Scientist: The binder covers a surface of aromatic side chains, loops and scattered charges on a GUN4-like domain-containing protein from Chlorophyta.

The target is MESEAGMDYSTLKGLLAGGEFQAADDETRDLLIRLAGPEAVKRKWVYFTEVKFIPAADLQTMDALWRAASGGKFGYSVQKELWVQNRRYWEKFFKAIDWVQGEHNIYRKWPAGFTYSLKAAKGHLPLTNALRGTQLFKAIMEHPAFEKSKADARPDWLK

The starting minibinder, of 82 residues, is QTIEEVDEEFKAKAEKMSYEELEALAAEYWERFQRIDRKANSSGFASEKEYAEVSRQHFISFDELEYILSRAHEKMEERKRQ

The predicted pose of the binder on its target:
């Protein structure tokens, strides 16, 4: 597992391998906070202006683990593809990944309103702080880690 | 209004603000968010459509607050590098 920041991804990998997707989503959020630095850790959330300092390798490792555990259903790169396919319109994208429900597009409430299994819509996980508006999510989608469609290239260590 | 429209107009305004202006705006938007949060957690909505609009405003209000807080932090970090 590649990490420029010196992070240990074995807990995330184990949770995903066990199909523990809610715990894996929680671990992903904690990893993002730790990657954003000590101020984010004290604050307990990531400011979108901190995302550009997260190494591409670390974001790509988390994405690859989610893709591997879900047969390509989950991961930041999957979400990026769906966001672009919906012409970057947030309401269309949220509907496509099932983050809103019903004919009036009511936002799902974290944590119980989301689906933590392979029954979920493509792109449903990780939640990427869905309760924190669009800014953090946009910053991750626009990170250099996902600018080129390298999502097809599976690292040898995931085989 | 859509999330994209609020984002563009709101962002343009915030990007012109000093750290001190953003801090004052953050205090205002925190109070605004708390009022909307209480409304979103209340009962007695006449319809799912009425609740959906409150839910949308709740999401947008947090998005605006987070933007202000993040930009204020960024401007303070820039100031430290002087």
């Amino acid at each position: 597992m590649e990490s420029e920041a010196g992070m240990d991804y074995s807990t995330l990998k184990g949770l995903l391998a066990g199909g523990e997707f809610q715990a894996a989503d929680d671990e992903t959020r904690d990893l993002l906070i730790r990657l954003a630095g000590p101020e984010a850790v004290k604050r307990k959330w990531v400011y979108f202006t901190e995302v550009k300092f997260i190494p591409a390798a670390d974001l790509q490792t988390m994405d690859a683990l989610w893709r591997a555990a879900s047969g390509g259903k989950f991961g930041y790169s999957v979400q990026k593809e769906l966001w672009v396919q919906n012409r970057r319109y947030w309401e269309k994208f949220f509907k496509a990944i099932d983050w809103v429900q019903g004919e009036h597009n009511i936002y799902r409430k974290w944590p119980a309103g989301f689906t933590y299994s392979l029954k979920a819509a493509k792109g449903h996980l990780p939640l990427t702080n869905a309760l924190r508006g669009t800014q953090l999510f946009k910053a991750i989608m626009e990170h250099p880690a996902f600018e080129k469609s390298k999502a097809d290239a599976r690292p040898d260590w995931l085989k | 209004q859509t999330i994209e429209e609020v984002d563009e107009e709101f962002k343009a305004k915030a990007e012109k603000m000093s750290y001190e202006e953003l801090e004052a705006l953050a205090a205002e938007y925190w109070e605004r968010f708390q009022r909307i949060d209480r409304k979103a957690n209340s009962s007695g909505f006449a319809s799912e459509k009425e609740y959906a609009e409150v839910s949308r405003q709740h999401f947008i209000s947090f998005d605006e607050l987070e933007y202000i807080l993040s930009r204020a932090h960024e401007k303070m970090e820039e100031r430290k590098r002087q």

How do they meet?

Colleague: Mostly through binder helix 3, which runs from the target's His104 loop, past Thr134, to Trp45, Tyr47 and Phe48. These structures and all effects on binding are a model's informed guesses, with nothing measured.

Scientist: The first candidate is Asp63Ser + Tyr67Phe. Binder Asp63 hydrogen-bonds to target Thr134 and Gln135, and Tyr67 rests against Phe48 and Gln135. What happens?

Colleague: Computed binding goes down. Ser63 keeps only a backbone hydrogen bond to Gln135, and Phe67 touches only Phe48. Either loss could matter.

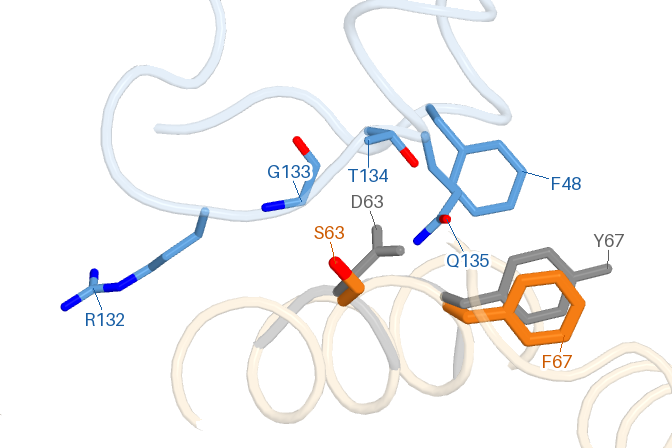
Asp63Ser + Tyr67Phe near Phe48, Thr134 and Gln135, with old side chains gray, new ones orange and target residues blue. Only one of the repeated predictions is pictured each time, with dashes for its possible hydrogen bonds; the description keeps to bonds found in a majority of the models.

Scientist: And Glu4Ile + Ser70Asn? Glu4 grazes target Arg88 and Trp90. Ser70 lies against Tyr47 and Phe48, its backbone bonded to Thr49.

Colleague: It is predicted to bind far more weakly. Ile4 meets Trp90 and Phe94, and Asn70 adds hydrogen bonds, but binder Glu74 loses its salt bridge to Lys52. The larger asparagine may displace the helix.

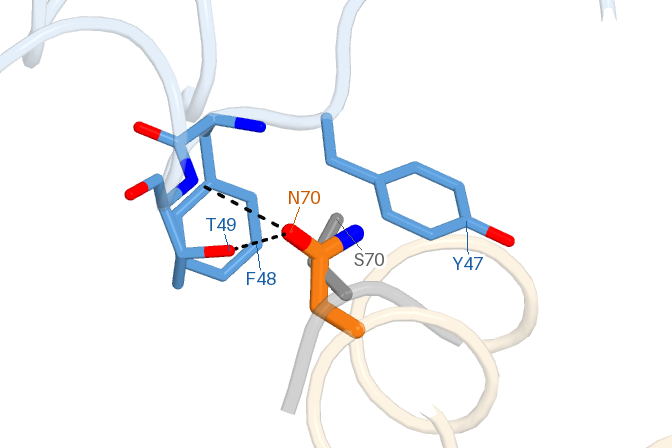
Ser70Asn beside Tyr47, Phe48 and Thr49.

Scientist: What about Asp63Pro + Glu74Leu, replacing the Thr134 partner and the Lys52 partner?

Colleague: That underperforms badly in silico, with no reliable placement on the target. Proline tends to disrupt helices and leucine cannot form a salt bridge, so both are suspects.

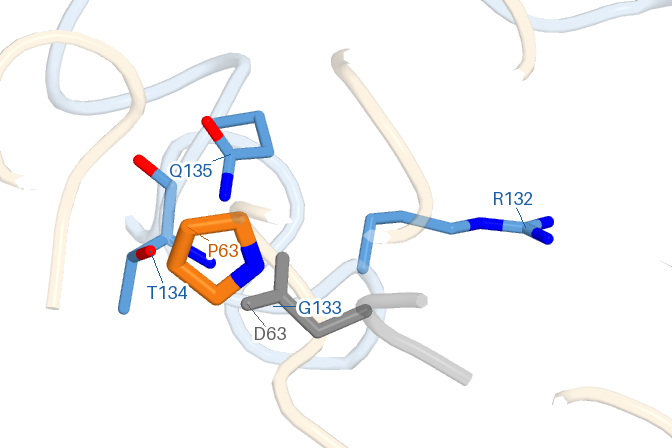
Asp63Pro, overlaid on the earlier pose, near Thr134 and Gln135.

Scientist: In Phe62Trp + Arg71Lys, the phenylalanine starts against target Trp45, Leu131 and Arg132, and the arginine against Phe48.

Colleague: Computed binding is about unchanged. Trp62 retains Trp45 and Arg132, while Lys71 only brushes Phe48 and Thr49. The lost contacts appear dispensable.

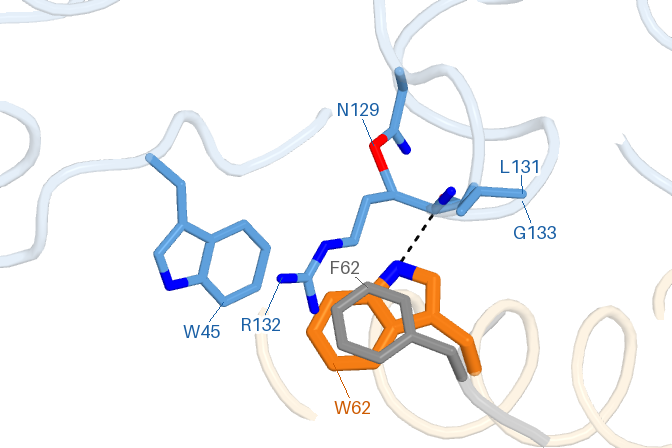
Phe62Trp near Trp45, Leu131 and Arg132.

Scientist: How does Glu48Lys + Leu69Gln fare? Glu48 touches target His104 and Ile106, near the similarly charged Glu103. Leu69 covers Trp45 and Tyr47.

Colleague: It is expected to reduce affinity sharply. Lys48 hardly reaches Ile106, and Gln69 keeps only Tyr47. Lost packing may outweigh any relief of charge repulsion.

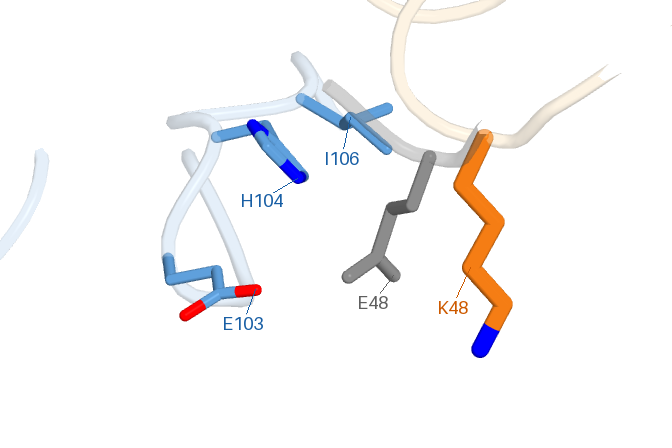
Glu48Lys near Glu103, His104 and Ile106.

Scientist: Take Ala52Glu + Tyr67Phe. Ala52 sits against target His104 and Ile106, and Tyr67 against Phe48 and Gln135.

Colleague: Computed binding falls steeply. Both new residues keep those partners, but binder Glu48 and Lys49 lose their hold on the His104 loop. A long, charged side chain at 52 may push it away.

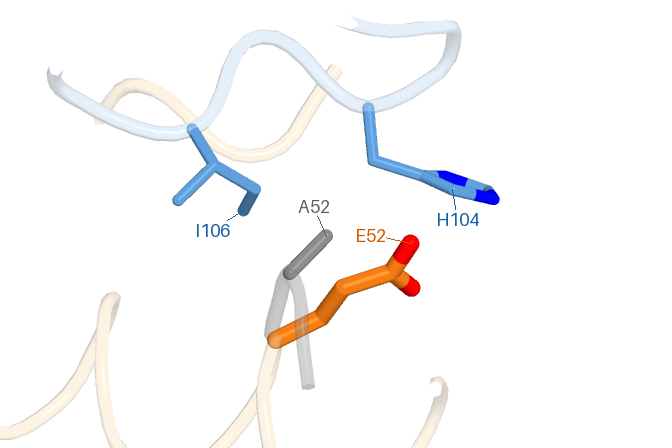
Ala52Glu against His104 and Ile106.

Scientist: What of Phe59Gln + Glu66Met? Phe59 nestles among target Phe94, Tyr107, Gly133 and Thr134. Glu66 skims Val46, Phe48 and Gln135.

Colleague: Predicted binding is much weaker, and no dependable pose emerges. Putting a polar amide in that aromatic pocket is a plausible cause, though Met66 may contribute.

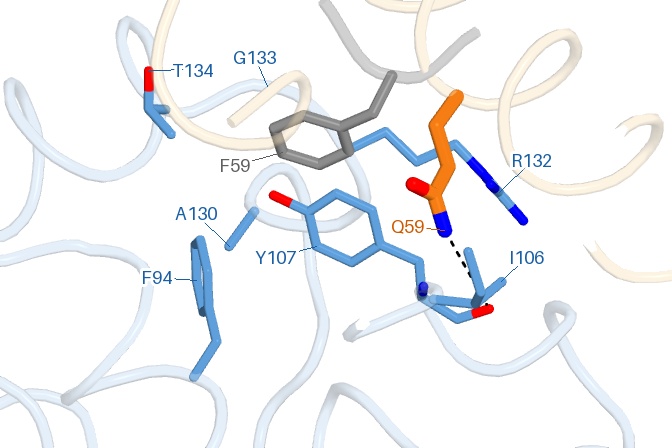
Phe59Gln among Phe94, Tyr107, Gly133 and Thr134.

Scientist: And Glu66Ala + Glu77Met? Glu66 has only those glancing contacts, and Glu77 lies near target Glu39.

Colleague: This is expected to enhance affinity, and it becomes the working design. Ala66 settles against Trp45, Met77 grazes Glu39, and binder His73 now packs against Glu39 too. A snugger fit at 66, less repulsion at 77, or both could explain it.

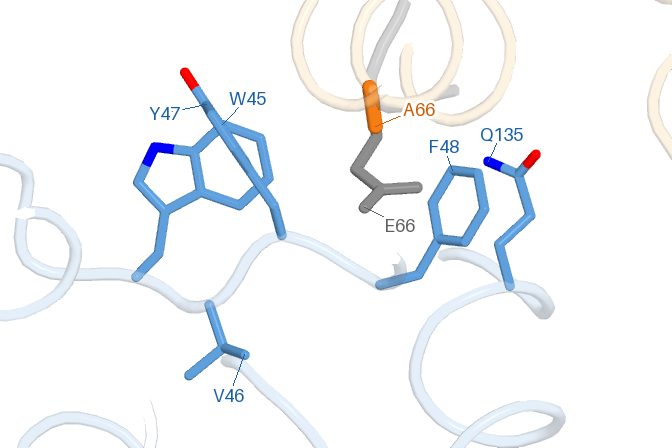
Glu66Ala near Trp45, Val46, Phe48 and Gln135.

Scientist: From there, consider Asp63Gly + Met77Gln. Asp63 bonds to target Thr134 and Gln135, while Met77 just reaches Glu39.

Colleague: The candidate underperforms heavily in silico and has no trustworthy pose. Glycine removes the side-chain hydrogen bonds and favors helices poorly, making it the likelier cause.

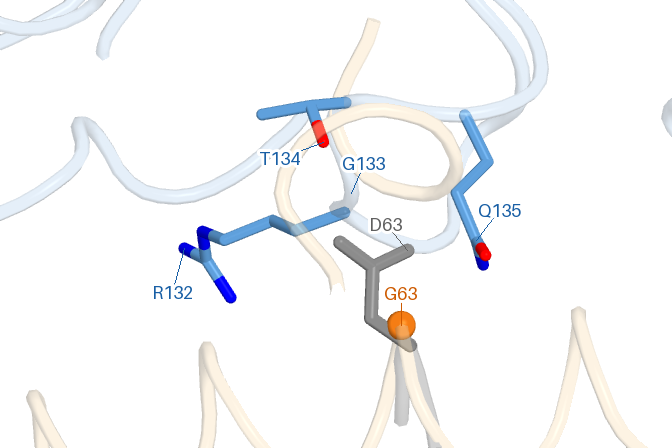
Asp63Gly, overlaid on the earlier pose, near Thr134 and Gln135.

Scientist: What does Ala52Val + Tyr67Gln do? Again, Ala52 meets target His104 and Ile106, and Tyr67 meets Phe48 and Gln135.

Colleague: Computed binding drops a long way. Val52 keeps both partners, Gln67 loses Gln135, and helix 1 rearranges its contacts around Trp90. Crowding at 52 or losing the ring at 67 could be responsible.

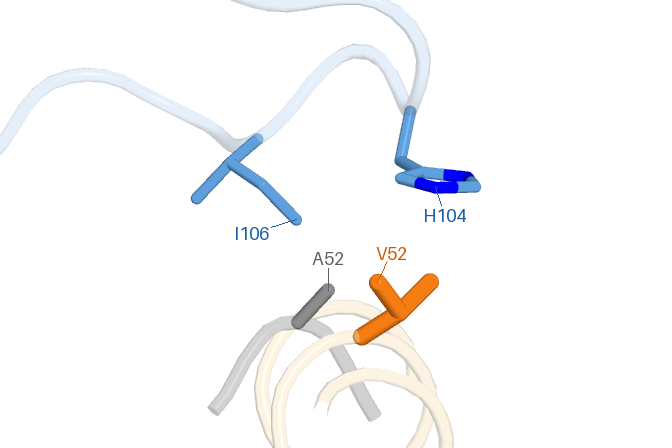
Ala52Val against His104 and Ile106.

Scientist: In Asp7Asn + Arg56His, neither original residue has a lasting contact with the target.

Colleague: The candidate is predicted to bind more tightly and takes over as the working design. Asn7 hydrogen-bonds to target Thr134. His56 bonds to the backbone of His104 and Asn105 and leans on Tyr107. Binder Glu4 also gains a bond to Trp90, and Tyr51 one to Lys109, though Ile3 and Glu5 lose contacts. The added polar pairing probably helps, but the two mutations' shares are unknown.

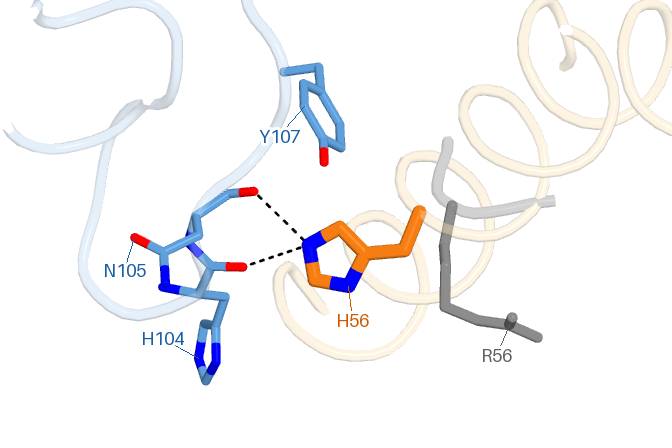
Arg56His beside His104, Asn105 and Tyr107.

Scientist: And Ala27Val + Ser55Asn? Ala27 makes no steady contact, and Ser55 bonds to the backbone of target Tyr107.

Colleague: It performs about equally in silico. Val27 stays out of contact. Asn55 keeps the bond and adds packing with Ile106 and Tyr107, but binder Tyr51 loses its bond to Lys109, perhaps an even trade.

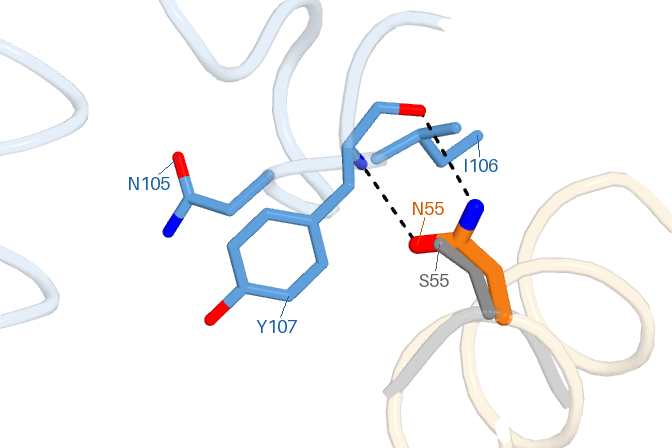
Ser55Asn near Ile106 and Tyr107.

Scientist: How about Ala66Lys + Tyr67Gln, where the alanine touches target Trp45 and the tyrosine touches Phe48 and Gln135?

Colleague: That is expected to reduce affinity. Those contacts survive, but Lys66 brings a positive charge near Arg132, and binder His56 loses its bonds to the loop backbone. Repulsion may contribute, as may the missing ring.

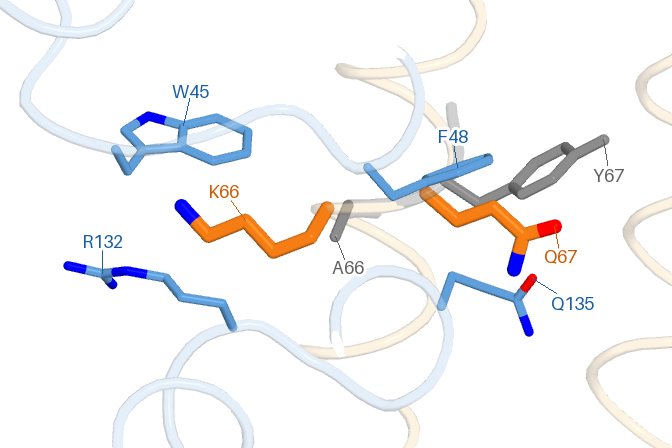
Tyr67Gln + Ala66Lys near Trp45, Phe48, Arg132 and Gln135.

Scientist: What about Ser55Asn + Lys80Leu? Ser55 has its bond to target Tyr107, and Lys80 has no stable partner.

Colleague: Computed binding holds roughly level. Leu80 finds no partner either, and Asn55 again gains packing while the Tyr51 bond disappears.

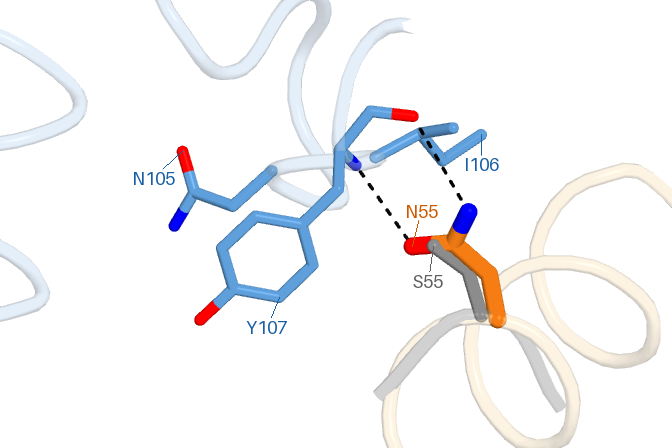
Ser55Asn beside Asn105, Ile106 and Tyr107.

Scientist: In Lys49Arg + Arg71Ala, the lysine starts against target His104 and the arginine against Phe48.

Colleague: It is predicted to bind more weakly. Arg49 still touches His104, but Ala71 loses contact, and binder Ser70 loses its bond to Thr49. Since lysine was tolerated at 71, a long or positive side chain may help there, though Arg49 could also be responsible.

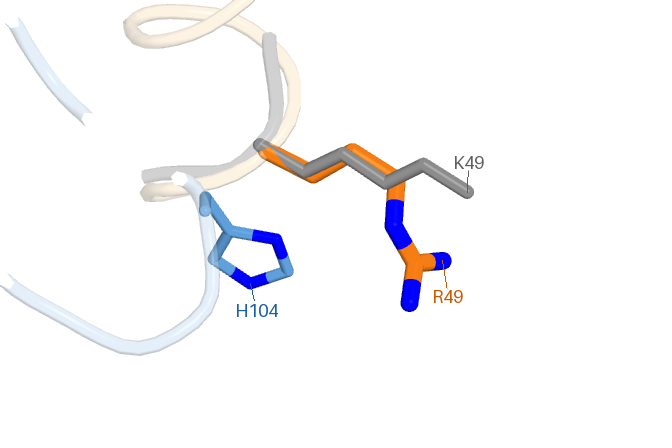
Lys49Arg against His104.

Scientist: And Glu15Ala + Phe62Gly? Glu15 makes no regular contact, while Phe62 lies on target Trp45 and Arg132.

Colleague: Predicted affinity is much the same. Neither new residue holds the target, while binder Asp63 gains a bond to the Gln135 backbone and Arg71 reaches Thr49. With both tryptophan and glycine tolerated, position 62 seems to contribute little.

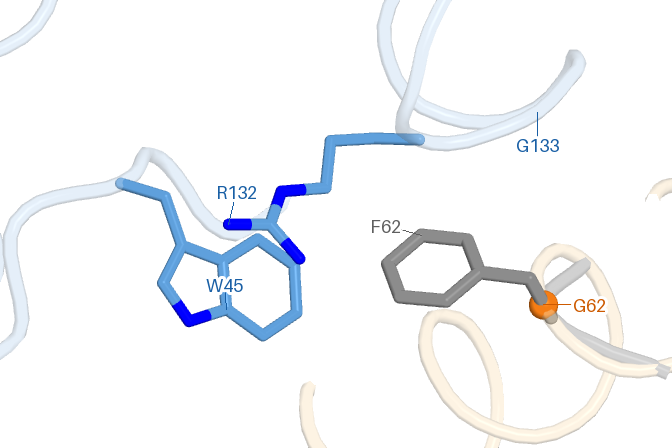
Phe62Gly near Trp45 and Arg132.

Scientist: What happens with Ser55Asn + Leu69Gln? Ser55 bonds to target Tyr107, and Leu69 covers Trp45 and Tyr47.

Colleague: Computed binding scarcely moves. Asn55 makes its usual trade, and Gln69 keeps only Tyr47. That points to Glu48Lys as the main cause of the earlier drop with Leu69Gln, although the surrounding sequence differs.

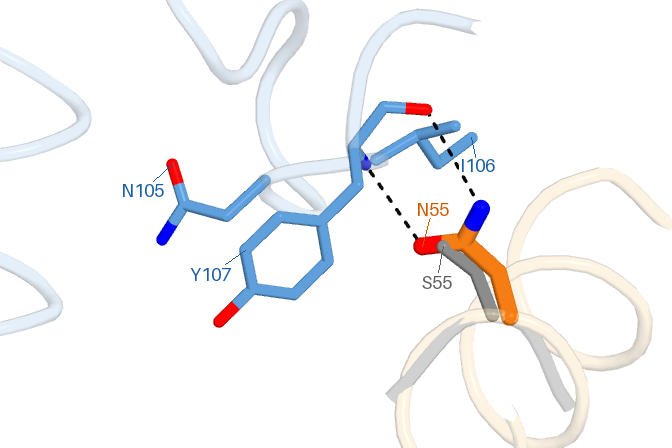
Ser55Asn next to Ile106 and Tyr107.

Scientist: Which design comes out best overall?

Colleague: The one carrying Asp7Asn + Arg56His + Glu66Ala + Glu77Met. It outperforms the start in silico, with a confidently predicted interface.

Its sequence is QTIEEVNEEFKAKAEKMSYEELEALAAEYWERFQRIDRKANSSGFASEKEYAEVSHQHFISFDELAYILSRAHEKMMERKRQ

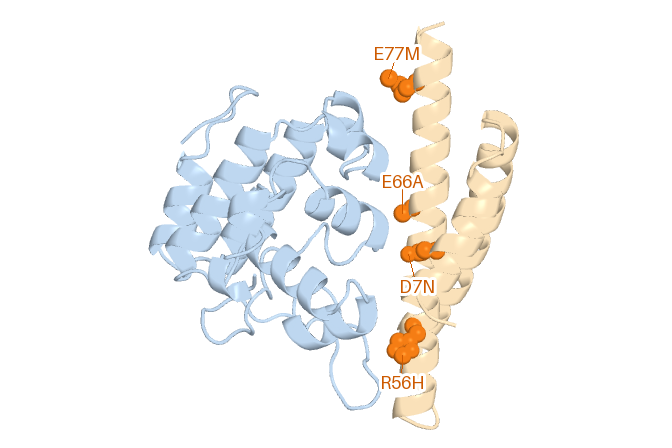
The final complex, with the target pale blue, the binder pale orange and side chains that differ from the start as orange spheres.

Scientist: So what does this target want from a binder?

Colleague: Mutations came in pairs, so individual roles are inferred. The predictions favor aromatic Phe59 in the pocket by target Phe94 and Tyr107, with Asp63 and Asn7 hydrogen-bonding to Thr134. Along the target's His104 loop, they favor Glu48, a small Ala52 and His56 bonding to the backbone. Around target Trp45 to Lys52, they favor small Ala66 and Ser70, aromatic Tyr67, a long side chain at 71 and the Glu74 salt bridge, with an uncharged residue at 77 near Glu39.

Binder positions 55, 62 and 69 look tolerant. The predictions argue against bulk at 52 or 70, lysine at 48 or 66, a polar replacement for Phe59, and proline or glycine at 63.